The starting design is a 66-residue helical minibinder, and its target is a tetratricopeptide repeat protein from an unclassified Streptomyces.

Target sequence: MHTSRRRRGLFAESIQAWHSALEAATALDDPSLAAHTRRRLAVALAQAGRYEEALPHSADARSHFGEHGDTSGLTRTQHAIAEVHVRLNAYESALPHFAEALDGYRQLGDQVGEFNILNGTGWALARLGRYAEVADYCRQALPLLQHHGDGEGQAAAWDTLGHIARHTGRAERALHAYGQALLHFQSIGNANREADTWSKLGDIHGERGEDAPARAA

Starting design: MDDISSLLSFFRRSPPDVAALLDKILSTTDNKDNKRKLFELFLSIANDGPDEDDIKILKRFFEALR

Co-folded model of the target and the binder:
Amino acid sequence: MHTSRRRRGLFAESIQAWHSALEAATALDDPSLAAHTRRRLAVALAQAGRYEEALPHSADARSHFGEHGDTSGLTRTQHAIAEVHVRLNAYESALPHFAEALDGYRQLGDQVGEFNILNGTGWALARLGRYAEVADYCRQALPLLQHHGDGEGQAAAWDTLGHIARHTGRAERALHAYGQALLHFQSIGNANREADTWSKLGDIHGERGEDAPARAA
Amino acid sequence: MDDISSLLSFFRRSPPDVAALLDKILSTTDNKDNKRKLFELFLSIANDGPDEDDIKILKRFFEALR
């Protein structure tokens, strides 16, 4: 579930501004500027839920960036296309676009972009039930989350790893991962998720015939 | 404060090129419509977290529309 930080009533103004910019880029006969503008227009359309309109603009931008070796433009366009597929619940369709964007962000040295791709990819794979691959992506994301001090992201990644380990019968890994998630939920003050995590730890210990940890809620 | 103050606080954490470009957009000359277009693009980008390509886009439009 995505959380939007934009005011939803402002999407029309943003879309209109990018349409005007596209007209200007076309009048200037500047194909590179037009491609970047189409990328931003597609993002604005997608934020408004206008996916059918967004995708052709993304495709045109992607074609230009690929043909001209613009790694940054191509990467961000592939990322945006993947997100549209996620919003359409087309998770399998999102994966190739996530993979291309991941490679691109790595070439650019853009660690924020790399993290966002790893997180999005893991979420899509989880929705597809491909949990072993989710675990790989979570493990790749954790060093980036730690570097950026993202306590919420770290807690979520460890919780996901715990869920997967439990689902695949790896109780020791599940206890470790949920233990790490617990520490991060405590650190950020999320009492509800902390309590949920204590419950998961207790459940795993119960399944193994063990007493819950001494600090179990 | 207003949306502009929040926006400027965000950009103070951004590369100096973004802040300098905002200053140039606000001091752009006579064309009121072009100034409005550039500012609207700037606001759209700022709400999404500007990237390296966004700075290039704004610079190109600023050069073309000033």
């Amino acid at each position: 579930m995505h959380t939007s930080r934009r005011r939803r009533g402002l999407f029309a103004e943003s879309i209109q501004a990018w349409h005007s910019a596209l007209e200007a880029a076309t009048a200037l006969d500047d194909p590179s500027l037009a491609a970047h503008t189409r990328r931003r227009l597609a993002v604005a359309l997608a934020q408004a839920g206008r996916y059918e309109e967004a995708l052709p603009h993304s495709a045109d931008a992607r074609s230009h960036f690929g043909e001209h070796g613009d790694t940054s433009g191509l990467t961000r366009t592939q990322h945006a296309i993947a997100e549209v597929h996620v919003r359409l619940n087309a998770y399998e369709s999102a994966l190739p676009h996530f993979a291309e964007a991941l490679d691109g962000y790595r070439q650019l040295g853009d660690q924020v972009g790399e993290f966002n791709i790893l997180n999005g990819t893991g979420w899509a794979l989880a929705r597809l039930g491909r949990y072993a691959e989710v675990a790989d992506y979570c493990r790749q994301a954790l060093p980036l989350l730690q570097h950026h001090g993202d306590g919420e992201g770290q807690a979520a990644a460890w919780d996901t790893l715990g869920h997967i380990a439990r689902h695949t019968g790896r109780a020791e890994r599940a206890l470790h991962a949920y233990g790490q998630a617990l520490l991060h939920f405590q650190s950020i003050g999320n009492a509800n998720r902390e309590a949920d995590t204590w419950s998961k730890l207790g459940d795993i210990h119960g399944e193994r015939g063990e007493d819950a940890p001494a600090r179990a809620a | 404060m207003d949306d502009i103050s929040s926006l400027l606080s965000f950009f103070r954490r951004s590369p100096p090129d973004v802040a300098a470009l905002l200053d140039k957009i606000l001091s752009t000359t006579d064309n009121k419509d072009n100034k409005r277009k550039l500012f609207e693009l700037f606001l759209s980008i700022a709400n999404d977290g500007p990237d390296e390509d966004d700075i290039k886009i704004l610079k190109r439009f600023f050069e073309a529309l000033r």

All structures and effects on binding described here come from computation, not experiment.

The binder lays its third and fourth helices against the target. Its Leu41, Ile45, Ile57 and Phe61 cover a largely nonpolar patch around target Trp18 and Ala21. Next to them, binder Asp48, Asp51, Asp53 and Asp54 face a cluster of target arginines, Arg39, Arg40 and Arg76. Each variant is made from the best design so far, called the parent.

## Variant 1: Glu40Val

Binder Glu40, in helix 3, only grazes target Ala17. If Glu40Val is tested, it should come out behind the parent. The variant finds no reliable pose. So slight a contact hardly explains the loss, though valine's branched side chain may suit the helix poorly.

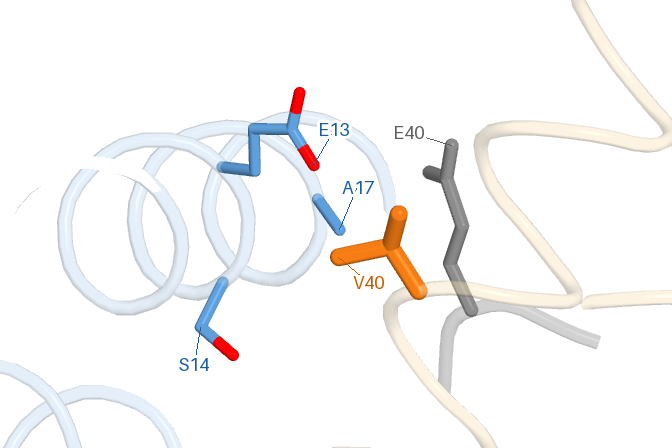
Glu40Val near target Glu13, Ser14 and Ala17, with the old side chain gray, the new one orange and target residues blue. Only one of the repeated predictions is pictured each time, with dashes for its possible hydrogen bonds; the text goes by what most predictions agree on, which may be fewer bonds.

## Variant 2: Asp48Asn + Asp53Met + Arg60Tyr

Binder Asp48 pairs with target Arg40 and hydrogen-bonds to Gln47. Asp53 meets target His36, Ser72 and Arg76, while Arg60 meets Ser32 and Leu33. Modeling suggests that the binder loses affinity with these edits. No dependable pose emerges. Removing several charged side chains at once may be too costly, but the blame cannot be divided.

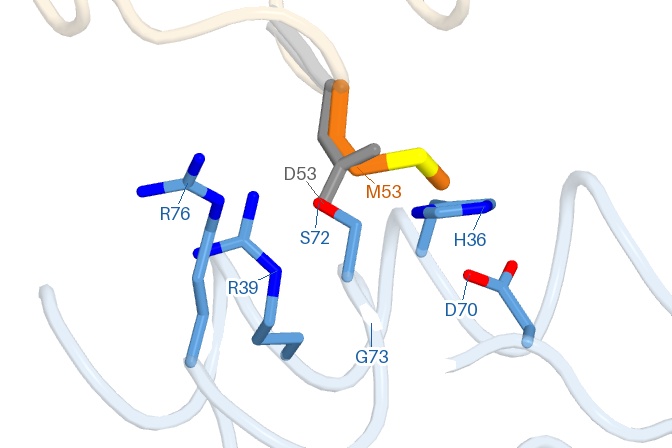
Asp53Met near target His36, Ser72 and Arg76, with the variant laid onto the parent's pose.

## Variant 3: Arg60Lys

Binder Arg60, in helix 4, hydrogen-bonds to target Ser32 and rests on Leu33. In this variant, predicted recognition of the target is about equal to the parent's. Lysine keeps the Leu33 contact and forms a salt bridge with target Asp30, apparently a fair exchange for the hydrogen bond. The parent stays.

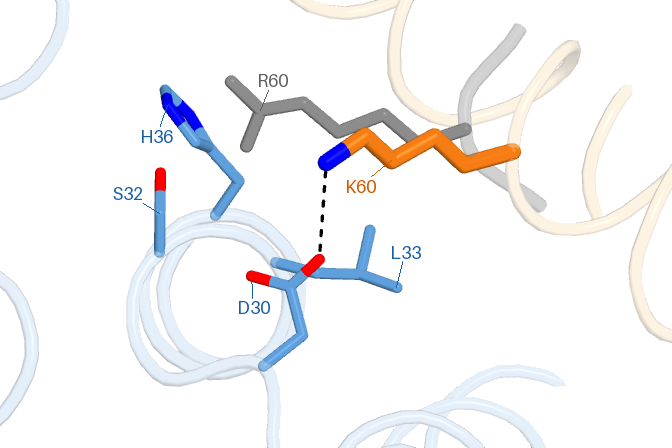
Arg60Lys beside target Asp30, Ser32 and Leu33.

## Variant 4: Ile45Phe + Glu52Met + Arg60Lys

Binder Ile45 lies against target Trp18, Glu52 has no lasting contact, and Arg60 meets Ser32 and Leu33. In a test, this variant should trail the parent. Its placement is uncertain. Since Arg60Lys alone is neutral, suspicion falls on the other edits; phenylalanine may crowd the tryptophan.

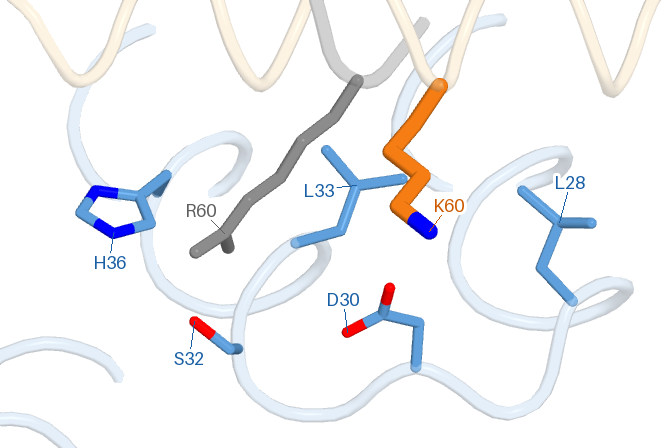
Arg60Lys near target Leu28, Asp30, Ser32 and Leu33.

## Variant 5: Ile57Leu

Binder Ile57, in helix 4, nestles against target Trp18 and His36. Modeling suggests that the binder retains its affinity with leucine here. Leu57 also reaches target Leu33, but the pose shifts and binder Asp53 loses its salt bridge to Arg76. Gain and loss may cancel, and the edit is not kept.

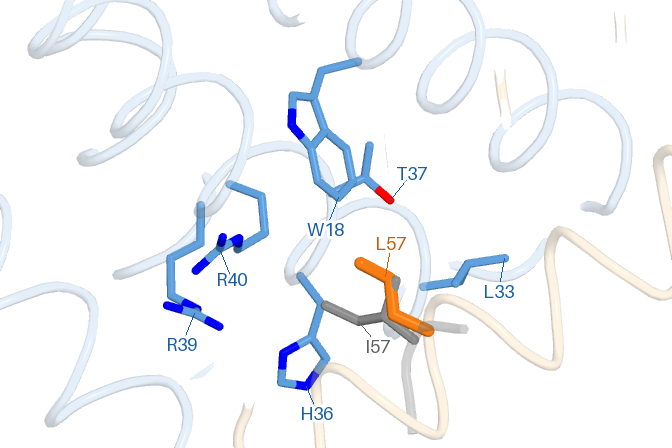
Ile57Leu among target Trp18, Leu33 and His36.

## Variant 6: Glu40Lys + Asp48Asn + Asp53Gln

Binder Glu40 brushes target Ala17, while Asp48 and Asp53 pair with target Arg40 and Arg76. Predicted recognition matches the parent's, so the parent stays. Asn48 hydrogen-bonds to target Arg40 and Gln47, Gln53 bonds to His36, and Lys40 still only brushes Ala17. Binder Asp51 picks up a salt bridge to target Arg40, while Asp54 loses its link to Arg39. This polar network seems able to rearrange around neutral amides.

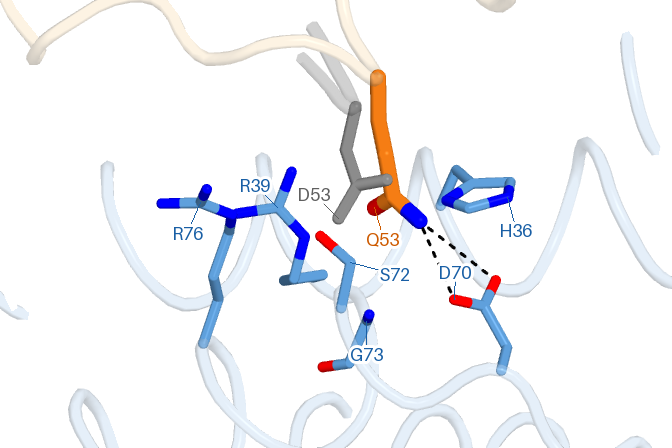
Asp53Gln near target His36, Ser72 and Arg76.

## Variant 7: Asp3Trp + Asp48Ser + Asp54Ile

Binder Asp3, in helix 1, makes no regular contact. Asp48 pairs with target Arg40, and Asp54 with both Arg39 and Arg40. If tested, the variant should finish level with the parent, and it is not kept. It adopts a different pose in which none of the new residues holds a steady contact, so the tie does not show that the aspartates are dispensable in the original pose.

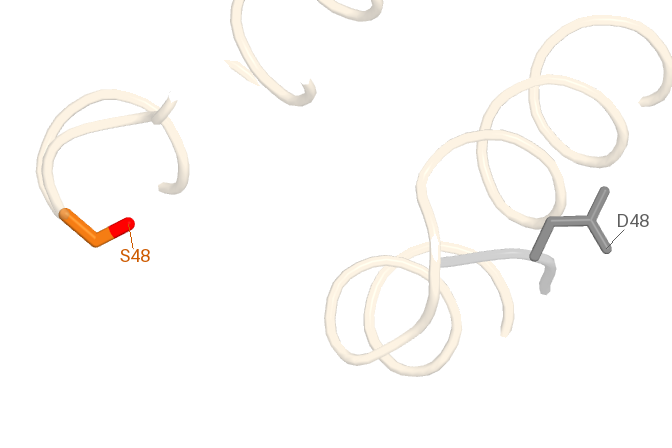
Asp48Ser, with the old binder laid onto the new pose and no target residue close enough to draw.

## Variant 8: Ile57Thr + Phe61His + Ala64Glu

Along binder helix 4, Ile57 touches target Trp18 and His36, Phe61 covers Ala21, Ala25, Leu33 and Thr37, and Ala64 meets Leu28. Modeling suggests that these edits cost affinity. The binder no longer settles convincingly on the target. All three put polar groups against a mostly nonpolar surface, where they probably shed water for little return.

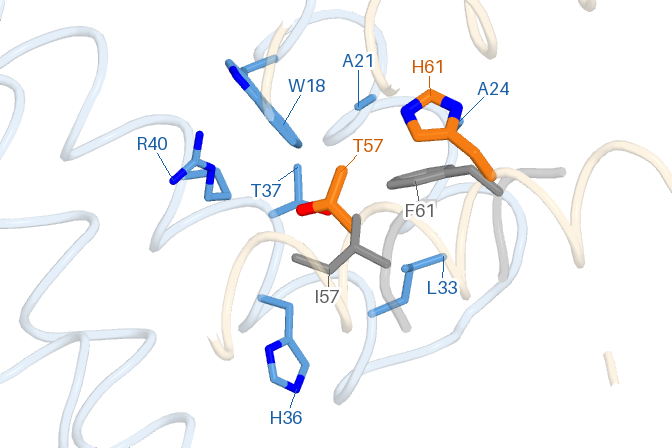
Phe61His and Ile57Thr near target Trp18, Ala21, Leu33 and His36, with the variant laid onto the parent's pose.

## Variant 9: Leu41Pro + Asp54Glu + Arg60Gln

Binder Leu41 sits on target Ala17, Trp18 and Ala21. Asp54 pairs with target Arg39 and Arg40, and Arg60 meets Ser32 and Leu33. Predicted recognition is poorer than the parent's, and no trustworthy pose appears. Proline is the natural suspect because it disrupts helical hydrogen bonding, though it is not tested alone.

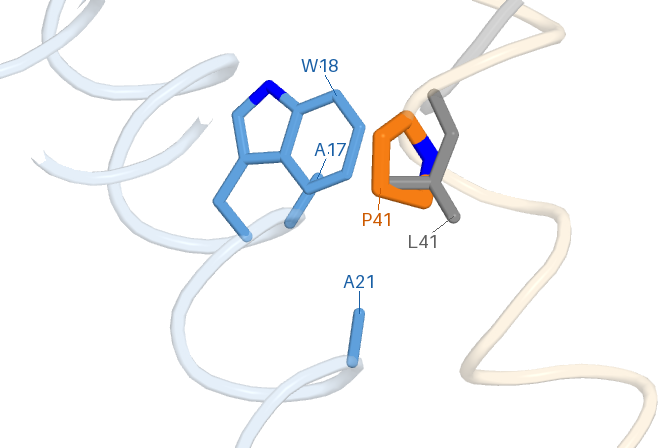
Leu41Pro beside target Ala17, Trp18 and Ala21.

## Variant 10: Phe10Lys

Binder Phe10 lies in helix 1 and has no steady contact with the target. If tested, Phe10Lys should come out far ahead, and it becomes the new parent. Lysine has no steady contact either, so direct contacts do not explain the gain. An effect on the binder's own fold or surface charge is possible.

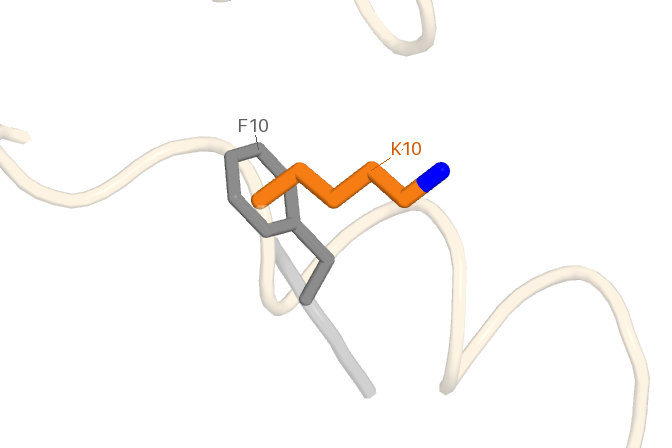
Phe10Lys, with no target residue close enough to draw.

## Variant 11: Ser44Asp + Asp51Thr + Glu52Pro

Binder Ser44 hydrogen-bonds to target Ser14 and Trp18. In the new parent, loop residue Asp51 pairs with target Arg39, Arg40 and Arg76, while Glu52 has no regular partner. Modeling suggests that the binder loses affinity. Asp44 keeps the hydrogen bonds and adds a salt bridge to target Arg40, but Thr51 merely leans on Arg76. The cost may lie in Asp51's lost charge pairs or in proline reshaping the start of helix 4.

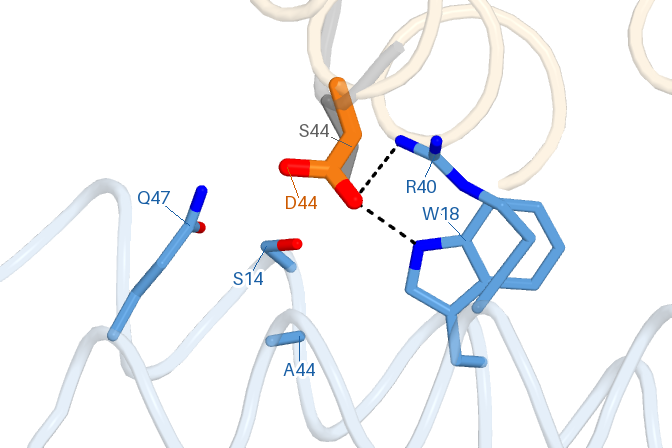
Ser44Asp near target Ser14, Trp18 and Arg40.

## Variant 12: Leu41Met + Ile57Met + Arg60Lys

Binder Leu41 covers target Ala17, Trp18 and Ala21, and Ile57 touches Trp18 and His36. Arg60 now pairs with target Asp30 and rests on Leu33. Predicted recognition is on a par with the parent's, so nothing carries forward. Met57 extends to target Leu33 and Thr37, Met41 gives up Ala17, and Lys60 does the arginine's job. The packing changes may offset each other.

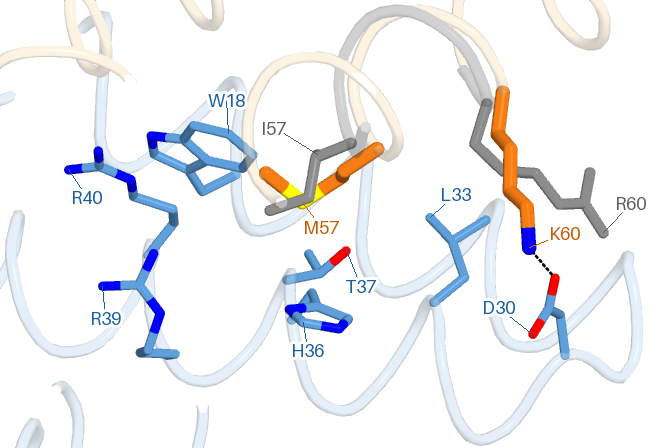
Ile57Met and Arg60Lys near target Trp18, Asp30, Leu33, His36 and Thr37.

## Variant 13: Pro50Val + Asp53Ser + Ile57Lys

Binder Pro50, in the loop, skims target Arg40. Asp53 meets target His36 and Ser72, and Ile57 lies against Trp18 and His36. In a test, this variant should fall far behind the parent. It has no credible pose. Lys57 would push a positive charge into a nonpolar site close to the target's arginines, a plausible cause, although the other edits may contribute.

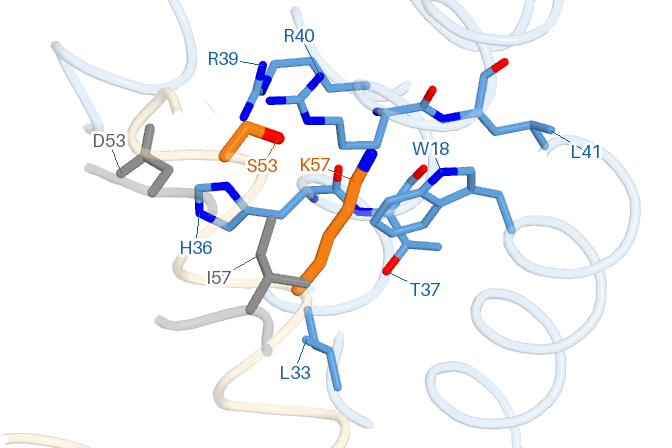
Asp53Ser and Ile57Lys near target Trp18, His36, Arg39 and Arg40, with the variant laid onto the parent's pose.

## Variant 14: Asp48Trp + Asp54Trp + Ile57Met

Binder Asp48 engages target Arg40 and Gln47, Asp54 pairs with Arg39 and Arg40, and Ile57 touches Trp18 and His36. Modeling suggests that affinity falls. The binder takes a different pose, with Trp48 on target Val43 and no lasting contact from Trp54 or Met57. Bulky, uncharged rings seem poor substitutes for aspartates facing arginines.

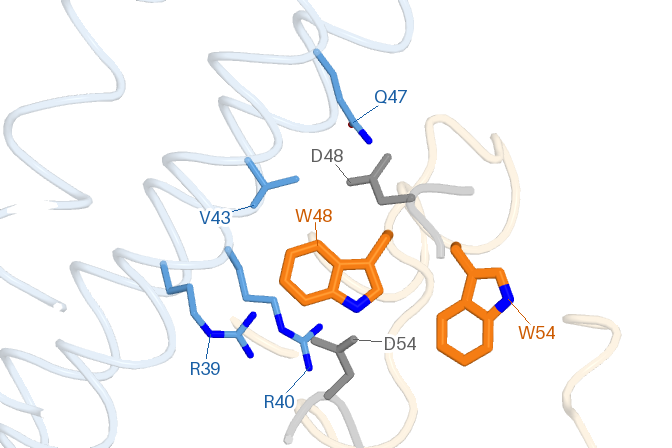
Asp48Trp and Asp54Trp near target Arg39, Arg40, Val43 and Gln47.

## Variant 15: Glu40Arg + Ser44Asp + Ile57Met

In the parent, binder Glu40 sits near the like-charged target Glu13. Ser44 bonds to target Ser14 and Trp18, and Ile57 touches Trp18 and His36. Predicted recognition improves, and all three edits carry forward. Binder Arg40 lies along target Glu13, Ser14 and Ala17, Asp44 preserves the hydrogen bonds, and Met57 adds Leu33 and Thr37. Relieved repulsion and broader packing probably help together, despite binder Asp51 losing its salt bridge to Arg39.

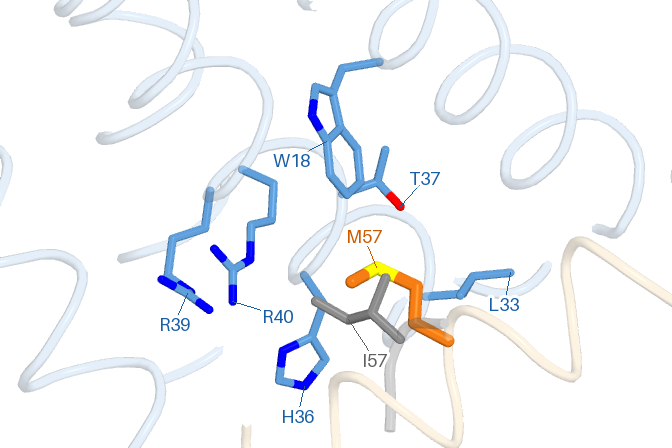
Ile57Met among target Trp18, Leu33, His36 and Thr37.

## Variant 16: Lys37Gly + Leu41Trp + Asp51Arg

Binder Lys37 rests on target Ser20, Leu41 covers Ala17, Trp18 and Ala21, and Asp51 pairs with Arg76. If tested, this variant should land far behind the parent. The pose changes, and none of the new residues keeps a steady contact. Glycine may loosen helix 3, tryptophan may overfill the leucine's site, and Arg51 may repel the target's arginines.

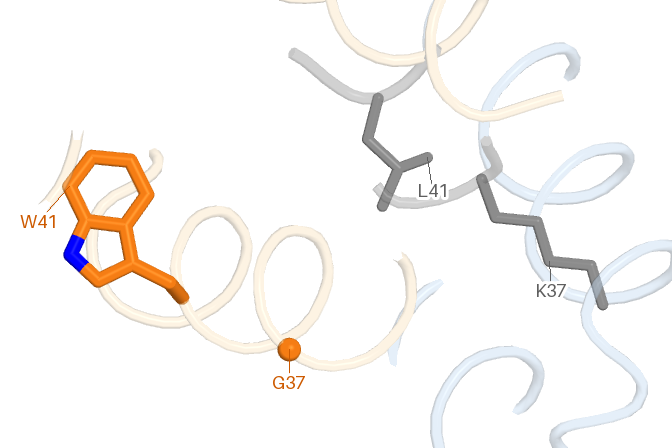
Leu41Trp and Lys37Gly, with the old binder laid onto the new pose and no target residue close enough to draw.

## Variant 17: Lys37Leu + Asp51Thr + Arg60Lys

Binder Lys37 touches target Ser20, Asp51 pairs with Arg76, and Arg60 meets Asp30 and Leu33. Modeling suggests that the binder gains affinity, and these edits are kept. Leu37 reaches target Ala17 as well as Ser20, Thr51 rests against Arg76, and Lys60 preserves the arginine's contacts. Binder Asp53 also regains its hydrogen bond to Ser72. Extra nonpolar packing may contribute, and position 51 can apparently do without its charge in this setting.

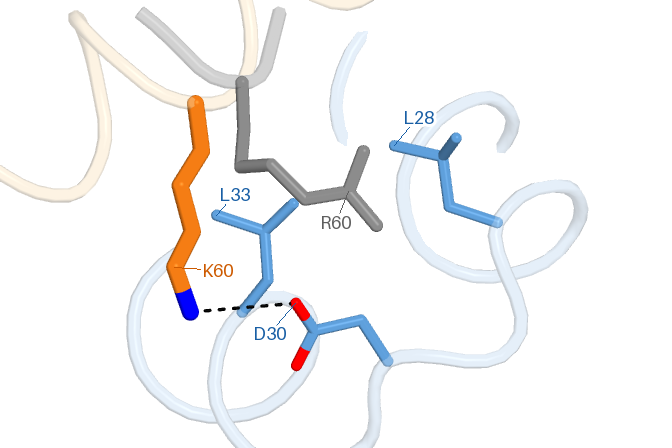
Arg60Lys near target Leu28, Asp30 and Leu33.

## What the predictions favor

The best design overall is variant 17, carrying Phe10Lys + Lys37Leu + Glu40Arg + Ser44Asp + Asp51Thr + Ile57Met + Arg60Lys. Its interface is confidently modeled, and it is predicted to bind far better than the start.

Final design: MDDISSLLSKFRRSPPDVAALLDKILSTTDNKDNKRLLFRLFLDIANDGPTEDDIKMLKKFFEALR

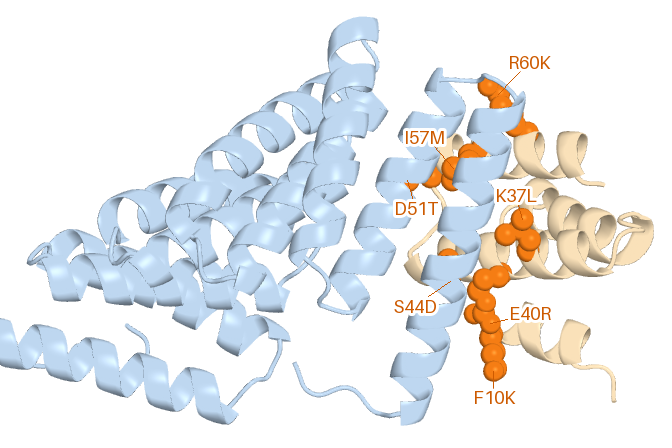
The final complex, with the target pale blue, the binder pale orange and the side chains changed from the start as orange spheres.

The predictions favor a nonpolar center. Binder Leu41, Ile45 and Met57 surround target Trp18, while Phe61 covers the patch around Ala21 and Leu33. Leu37 and Ala64 extend the packing at either end. Position 57 accepts isoleucine, leucine or methionine.

Around this center, they favor complementary polar side chains. Binder Asp48 and Asp54 face the target's arginines, binder Arg40 pairs with Glu13, and lysine or arginine at 60 pairs with Asp30. Serine or aspartate at 44 hydrogen-bonds to target Ser14 and Trp18, and Asp53 bonds to Ser72. Lysine at 10 brings a large predicted gain without a steady contact of its own.

The models argue against valine at 40 and, less firmly because those edits come in groups, against polar residues at 57 and 61, proline or glycine in the binding helices, larger aromatic side chains at 41, 45, 48 and 54, and a positive charge at 51 facing the target's arginines.